Reading a nanobody interface one step at a time

The target is a C_GCAxxG_C_C family protein from Eubacteriales, possibly a single domain of it. Its sequence is: MDKHIEKAMQLRSNAMCPNCAETIMMTYAEELGLSESQMKALGTNFGGGMKSGSTCGAVTGALMVLGALGISDPHIVGEFQRKMKENHNGMINCFDLLRANAQAGGQKKPHCDGMIKEAIELIEEYR

The binder is a nanobody, numbered sequentially along its chain rather than by an antibody scheme. It starts as: QVQLQESGGGLVQAGGSLRLSCAASGNISSLYEMGWYRQAPGKEREFVAAIFDGGLAYYADSVKGRFTISRDNAKNTVYLQMNSLKPEDTAVYYCASGGHDYWGQGTQVTVSS

In silico complex, binder last:
Amino acid sequence: MDKHIEKAMQLRSNAMCPNCAETIMMTYAEELGLSESQMKALGTNFGGGMKSGSTCGAVTGALMVLGALGISDPHIVGEFQRKMKENHNGMINCFDLLRANAQAGGQKKPHCDGMIKEAIELIEEYR
Amino acid sequence: QVQLQESGGGLVQAGGSLRLSCAASGNISSLYEMGWYRQAPGKEREFVAAIFDGGLAYYADSVKGRFTISRDNAKNTVYLQMNSLKPEDTAVYYCASGGHDYWGQGTQVTVSS
């Protein structure tokens, strides 16, 4: 298992677990030279699809990490988003994803943990 | 700290209706999504319905069309209107924040056949 995925899942195992965006940001804090608390704070408002059910926090958190790693090529950013959509019927909004997951009988936390893993896998592919 | 308190549970005949309430207090700024979960004896807790601050709502397939979640932000309260109740809806119902950081104590719903 990738060590970033291991770190992210450790963070998600806490009773007061960080949201998807916070988790991804915190996972990369050390290698970006920032504290976990600073990275958590930067990701806070992107959880729950920017608190409104819009773009998934795993996606927005990952885009922030890519930017911090110096990756801003619009083709890579666009491909990241297309690949995140491919396994989810073209959906990227938190509300749409959660609604579809619930209709399929899935639980929220396993779904969100899966989105975090997918996002981290793509970060590692493009860096 | 956030406190969540459920109310409105009880005994009802199959086909009947109940309305559950979840009142939130404390530092509620983190409650952008609220949800209802339920646990029947000997089973794992399962998702029922959730609602975002702006009113977008989604449901488990087993309750879709019968249950409606709503919220009154002025009262910091989330509701679950349960119609066409079935014996398999019998459970303790819990209110929770979207991150699952905060849970209520639960309210019993019993649906008799």

The site on the target combines a helical face (Phe95, Leu98, Arg99, Ala102), nearby Lys108 and Lys109, and loops spanning Ala15 to Asn19 and Gly47 to Gly53. All structures and binding outcomes here are computed, and none has been measured. Each step mutates the binder and is compared with the running best, initially the starting design.

Aspartate 101 in CDR3 rests against the target's Met16. Does aspartate 101 to glutamate make the binder stick better?

Result: No, predicted binding stays roughly where it was, so the aspartate remains. Glu101 also lies against Met16, suggesting that a slightly longer acid changes little.

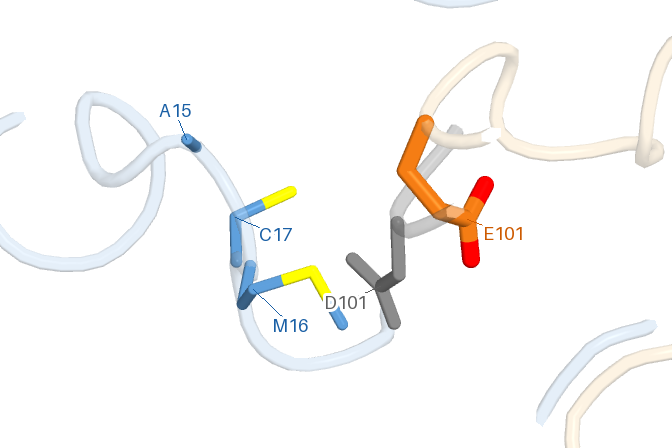
Aspartate 101 to glutamate near Ala15, Met16 and Cys17, with the old side chain gray, the new one orange and target residues blue. Dashes in these pictures mark polar contacts in a single prediction; a bond that most other predictions lack is treated as absent in the text.

Tyrosine 59 in CDR2 only grazes the target's Ala102 and Gln103. How would you characterise tyrosine 59 to asparagine?

Result: Neutral, with modelled binding about the same, and the mutation is not kept. Asn59 still brushes Ala102, and so peripheral a ring probably contributes little.

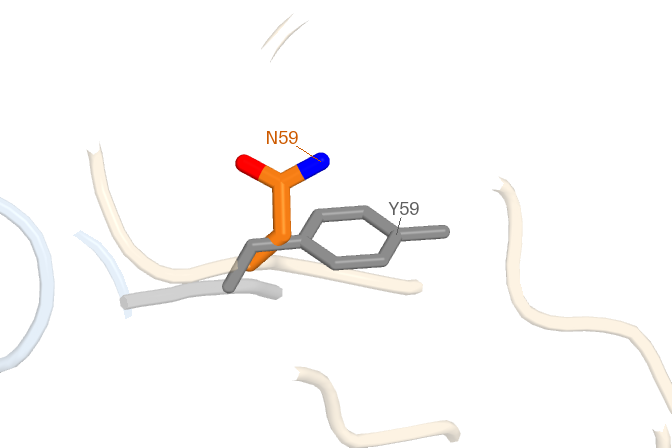
Tyrosine 59 to asparagine, with no target residue close enough to draw.

Tyrosine 32 in CDR1 covers the target's Gly47, Gly48 and Lys51, while leucine 56 in CDR2 meets its Phe95. Should tyrosine 32 to leucine with leucine 56 to tyrosine be considered a gain?

Result: No, the pair is predicted to lose heavily. The model cannot place the binder reliably. Leucine may cover the glycines less well than a flat ring, but either mutation could be responsible.

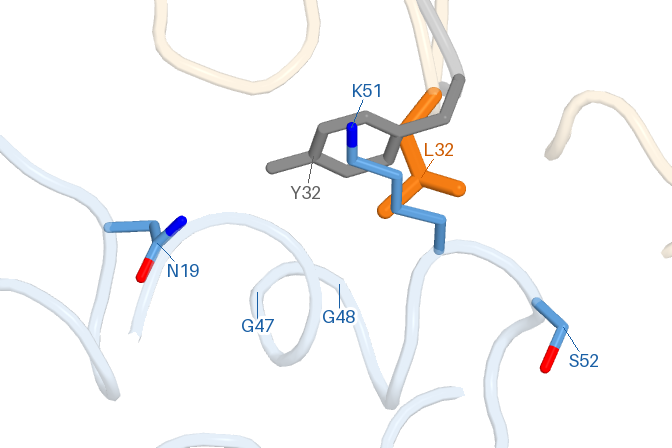
Tyrosine 32 to leucine, overlaid on the earlier pose near the target's Gly47, Gly48 and Lys51.

Tyrosine 58 in CDR2 lies across the target's Phe95, Leu98, Arg99 and Ala102, and tyrosine 59 skims Ala102 and Gln103. Would tyrosine 58 to phenylalanine with tyrosine 59 to aspartate tighten or loosen the grip?

Result: Loosen it greatly, by prediction, leaving no dependable pose. Position 59 tolerated asparagine, which casts suspicion on the lost hydroxyl at 58, though the new charge could also matter.

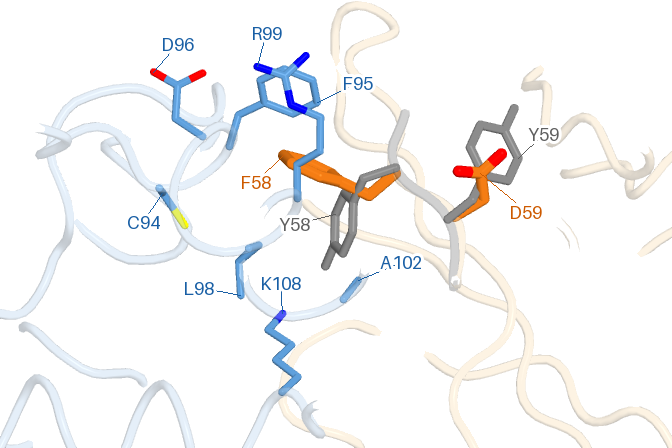
Tyrosine 58 to phenylalanine and tyrosine 59 to aspartate, overlaid on the earlier pose near the target's Phe95, Leu98 and Arg99.

Phenylalanine 52 in CDR2 bridges the target's Gly48, Ser52 and Gly53 to its Phe95 and Leu98, and tyrosine 32 covers the same glycine loop. Is tyrosine 32 to isoleucine with phenylalanine 52 to methionine a gain, a loss or neutral?

Result: A large predicted loss, with no trustworthy placement. Both replacements are hydrophobic, so ring shape at one or both positions may matter more than greasiness.

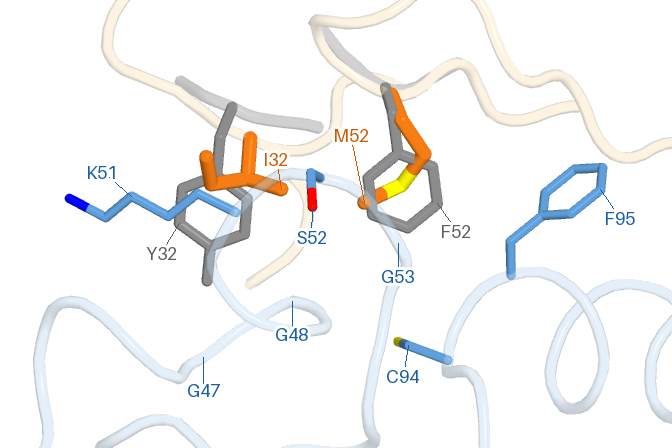
Phenylalanine 52 to methionine and tyrosine 32 to isoleucine, overlaid on the earlier pose near the target's Gly48, Lys51 and Phe95.

Glutamate 33 in CDR1 forms a salt bridge with the target's Lys108, and aspartate 101 touches its Met16. Does glutamate 33 to glutamine with aspartate 101 to tryptophan hurt binding?

Result: Yes, computed binding suffers badly, and the pose becomes uncertain. Glutamine cannot form a salt bridge and tryptophan adds considerable bulk, but their effects cannot be separated.

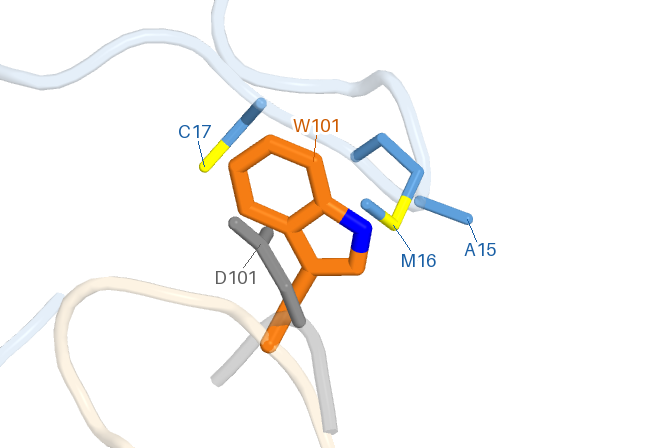
Aspartate 101 to tryptophan, overlaid on the earlier pose near the target's Ala15, Met16 and Cys17.

Tyrosine 102 in CDR3 leans on the target's Met16. Does tyrosine 102 to lysine help the binder hold on?

Result: Yes, predicted binding improves, and this becomes the running best. Lys102 hardly reaches Met16, but the binder's Gln1 now settles against it, and the backbone of the binder's Ser29 hydrogen bonds to the target's Lys51. Removing the ring may let the binder seat itself better.

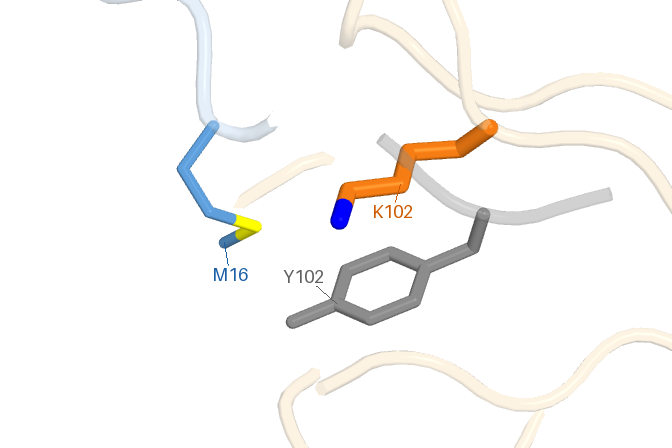
Tyrosine 102 to lysine beside the target's Met16.

In CDR2, aspartate 53 brushes the target's Lys51, and glycine 54 makes no lasting contact. What is the effect of aspartate 53 to tryptophan with glycine 54 to valine?

Result: Favourable, as modelled binding improves, and both join the running best. Trp53 still only grazes Lys51, while Val54 nestles against the target's Ser52. That added packing is a plausible cause, although neither mutation is tested alone.

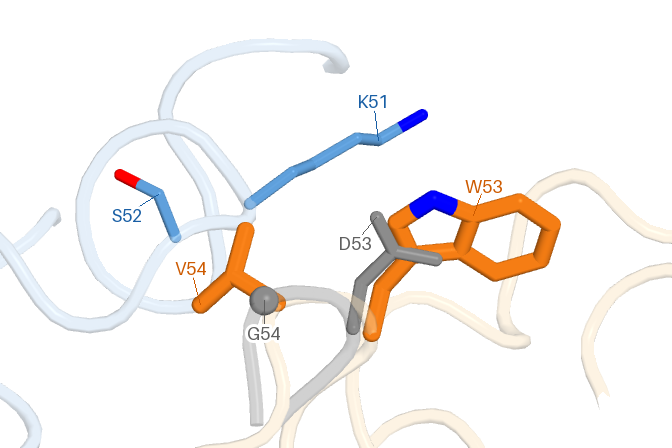
Glycine 54 to valine and aspartate 53 to tryptophan near the target's Lys51 and Ser52.

Histidine 100 in CDR3 sits against the target's Lys109. Should histidine 100 to glutamate count as a gain?

Result: No, it is predicted to be neutral and is set aside. Glu100 lies against the target's Lys108 instead. Opposite charges look promising, but no salt bridge appears, and one contact seems simply to replace another.

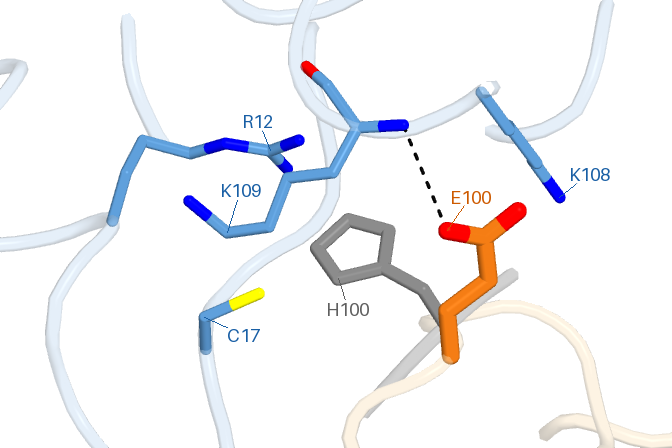
Histidine 100 to glutamate near the target's Arg12, Lys108 and Lys109.

Tyrosine 32 still covers the target's glycine loop, and tyrosine 58 its helical face. Would tyrosine 32 to glutamate with tyrosine 58 to arginine tighten or loosen the grip?

Result: Loosen it sharply in the prediction, with no credible pose. Two packing rings give way to flexible, charged chains, probably a poor match for these surfaces.

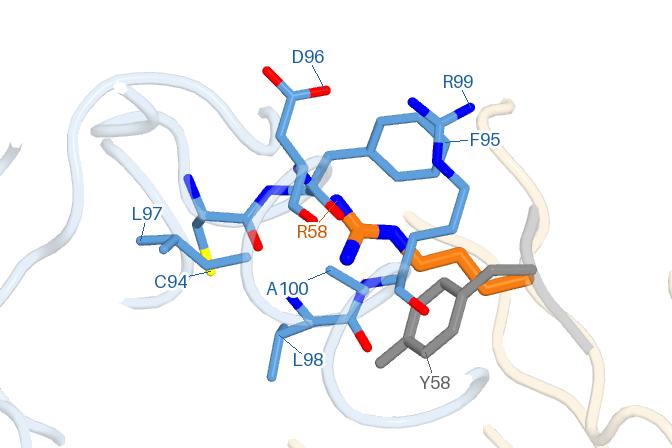
Tyrosine 58 to arginine, overlaid on the earlier pose near the target's Phe95, Leu98 and Arg99.

Aspartate 101 now touches the target's Cys17 and hydrogen bonds to its backbone, while tyrosine 58 remains on the helix. Would you label tyrosine 58 to arginine with aspartate 101 to lysine gain, loss or neutral?

Result: Loss, and a large one as computed. No reliable pose emerges. Arg58 may be repelled by the target's Arg99, and lysine cannot accept a hydrogen bond as aspartate can, so both are suspects.

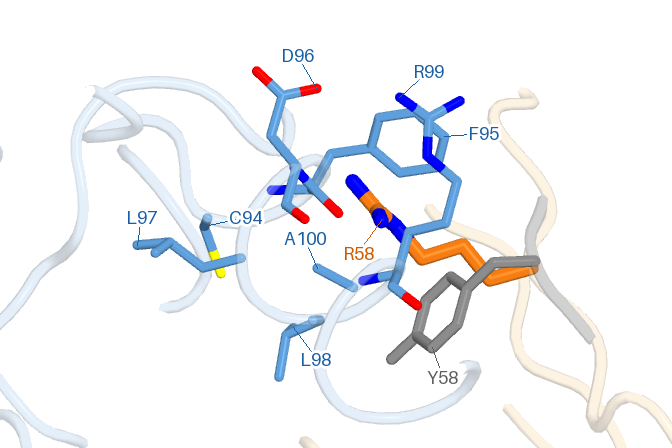
Tyrosine 58 to arginine, overlaid on the earlier pose beside the target's Phe95, Asp96 and Arg99.

Glycine 98 in CDR3 just reaches the target's Lys108, and tyrosine 58 spans its Phe95 to Ala102. Does tyrosine 58 to phenylalanine with glycine 98 to phenylalanine hurt binding?

Result: Yes, predicted binding falls steeply and the binder shifts. Phe58 keeps the target's Phe95 and Arg99 but loses Leu98 and Ala102, and the binder's Phe98 now meets Leu98. The added ring may push the binder aside, though the missing hydroxyl could contribute.

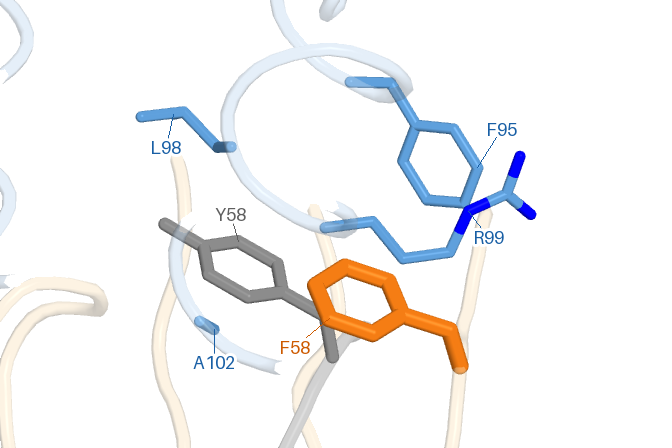
Tyrosine 58 to phenylalanine near the target's Phe95, Leu98, Arg99 and Ala102.

Tyrosine 32 rests on the target's Gly47, Gly48 and Lys51. Does tyrosine 32 to glutamine, by itself, make the binder stick better?

Result: No, modelled binding is far worse. Gln32 keeps Lys51 but loses both glycines. Glycines leave backbone exposed for a flat ring to lie on, which may explain why leucine, isoleucine and glutamate here also appear in much weaker predictions.

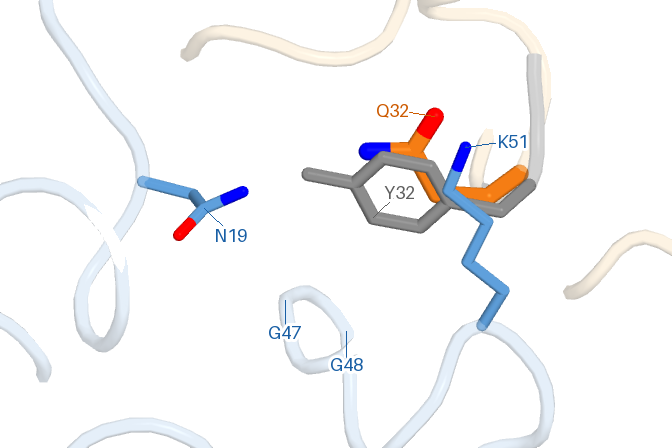
Tyrosine 32 to glutamine near the target's Gly47, Gly48 and Lys51.

Phenylalanine 52 now fits among the target's Gly48, Ser52, Gly53, Cys94 and Phe95, with tyrosine 58 on the adjoining helix. How would you characterise phenylalanine 52 to tyrosine with tyrosine 58 to tryptophan?

Result: Strongly unfavourable by prediction, without a settled pose. Both positions stay aromatic but grow, suggesting that at least one has little room to spare.

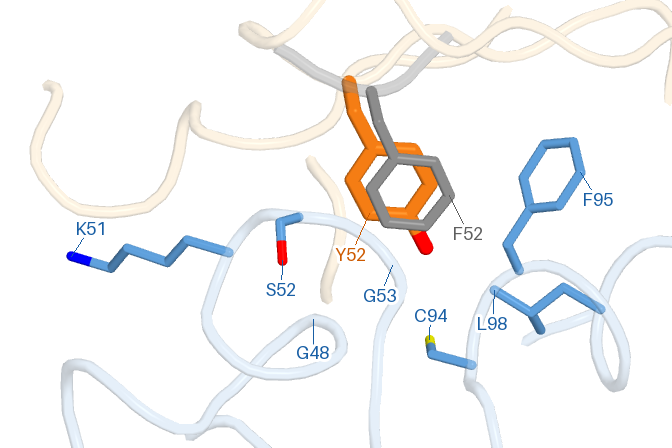
Phenylalanine 52 to tyrosine, near the target's Gly48, Cys94 and Phe95.

Phenylalanine 52 occupies that same niche, and histidine 100 meets the target's Lys109. Is phenylalanine 52 to aspartate with histidine 100 to aspartate a gain?

Result: No, it loses much of its predicted binding and cannot be placed with confidence. Position 100 tolerated another acid, so swapping the enclosed ring for a small charge is the likelier cause.

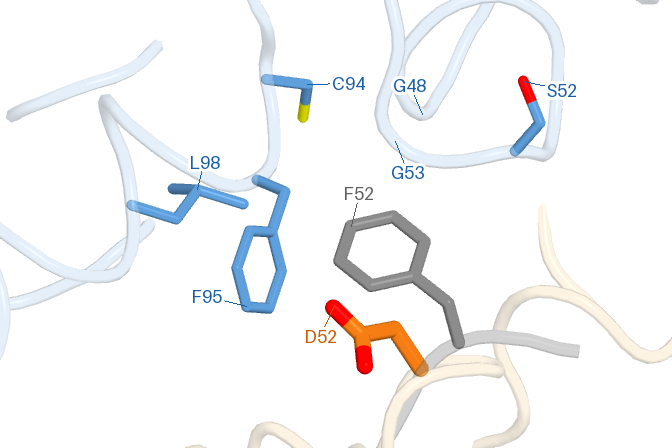
Phenylalanine 52 to aspartate, near the target's Gly53, Phe95 and Leu98.

In CDR3, glycine 99 skims the target's Lys108 and histidine 100 rests on its Lys109. Would glycine 99 to leucine with histidine 100 to glutamate tighten or loosen the grip?

Result: Tighten it, the model predicts, and both enter the running best. Leu99 reaches the target's Asn19, Glu100 only brushes the two lysines, and the binder's Phe52 regains the target's Leu98. Since Glu100 alone was neutral, the leucine probably drives the gain, perhaps by filling empty space.

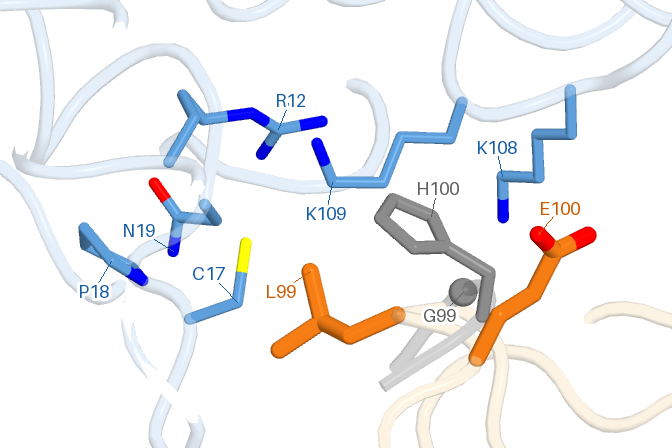
Histidine 100 to glutamate and glycine 99 to leucine near the target's Asn19, Lys108 and Lys109.

In CDR2, valine 54 sits on the target's Ser52 and alanine 57 grazes its Phe95. Is valine 54 to threonine with alanine 57 to phenylalanine a gain, a loss or neutral?

Result: A predicted loss, so neither is kept. Thr54 and Phe57 make much the same contacts as their predecessors, but the binder's Phe52 loses the target's Leu98. The loop may have moved, though the contacts do not reveal which mutation is responsible.

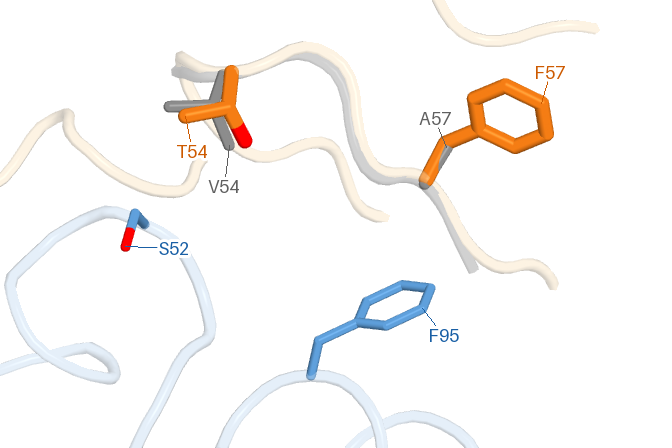
Valine 54 to threonine and alanine 57 to phenylalanine near the target's Ser52 and Phe95.

The best design overall carries Trp53, Val54, Leu99, Glu100 and Lys102. It is predicted to bind far better than the start, with a confidently modelled interface. Its sequence is: QVQLQESGGGLVQAGGSLRLSCAASGNISSLYEMGWYRQAPGKEREFVAAIFWVGLAYYADSVKGRFTISRDNAKNTVYLQMNSLKPEDTAVYYCASGLEDKWGQGTQVTVSS

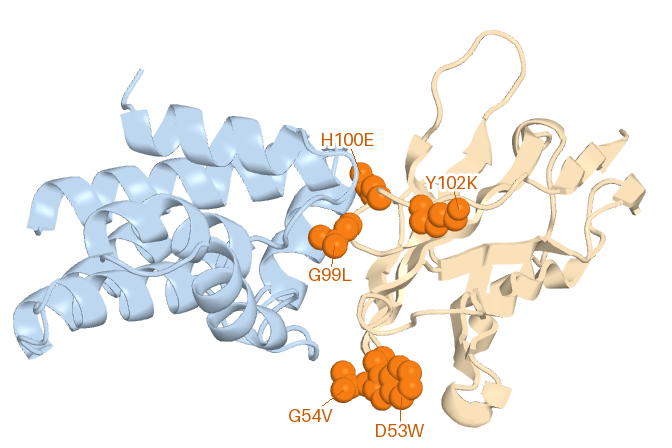
The whole final complex, target pale blue and binder pale orange, with side chains that differ from the start as orange spheres.

For this target, the predictions favor three binder rings: Tyr32 on the glycine loop, Phe52 between loop and helix, and Tyr58 along the helical face. The evidence is firmest for Tyr32, since the other two were only changed in pairs. Around them, the binder's Phe47 and Leu56 supply hydrophobic packing, Glu33 and the Gly98 backbone hold the target's Lys108, and the Ser29 backbone holds its Lys51.

At the edges, the predictions favor designs with modest hydrophobic side chains at binder positions 54 and 99, and lysine over tyrosine at 102. Position 59 tolerates asparagine, and 100 and 101 tolerate glutamate. They argue against replacing the three rings, even with other aromatics, and, less directly, against neutralising Glu33, adding bulk at 98, or putting a large or positive residue at 101.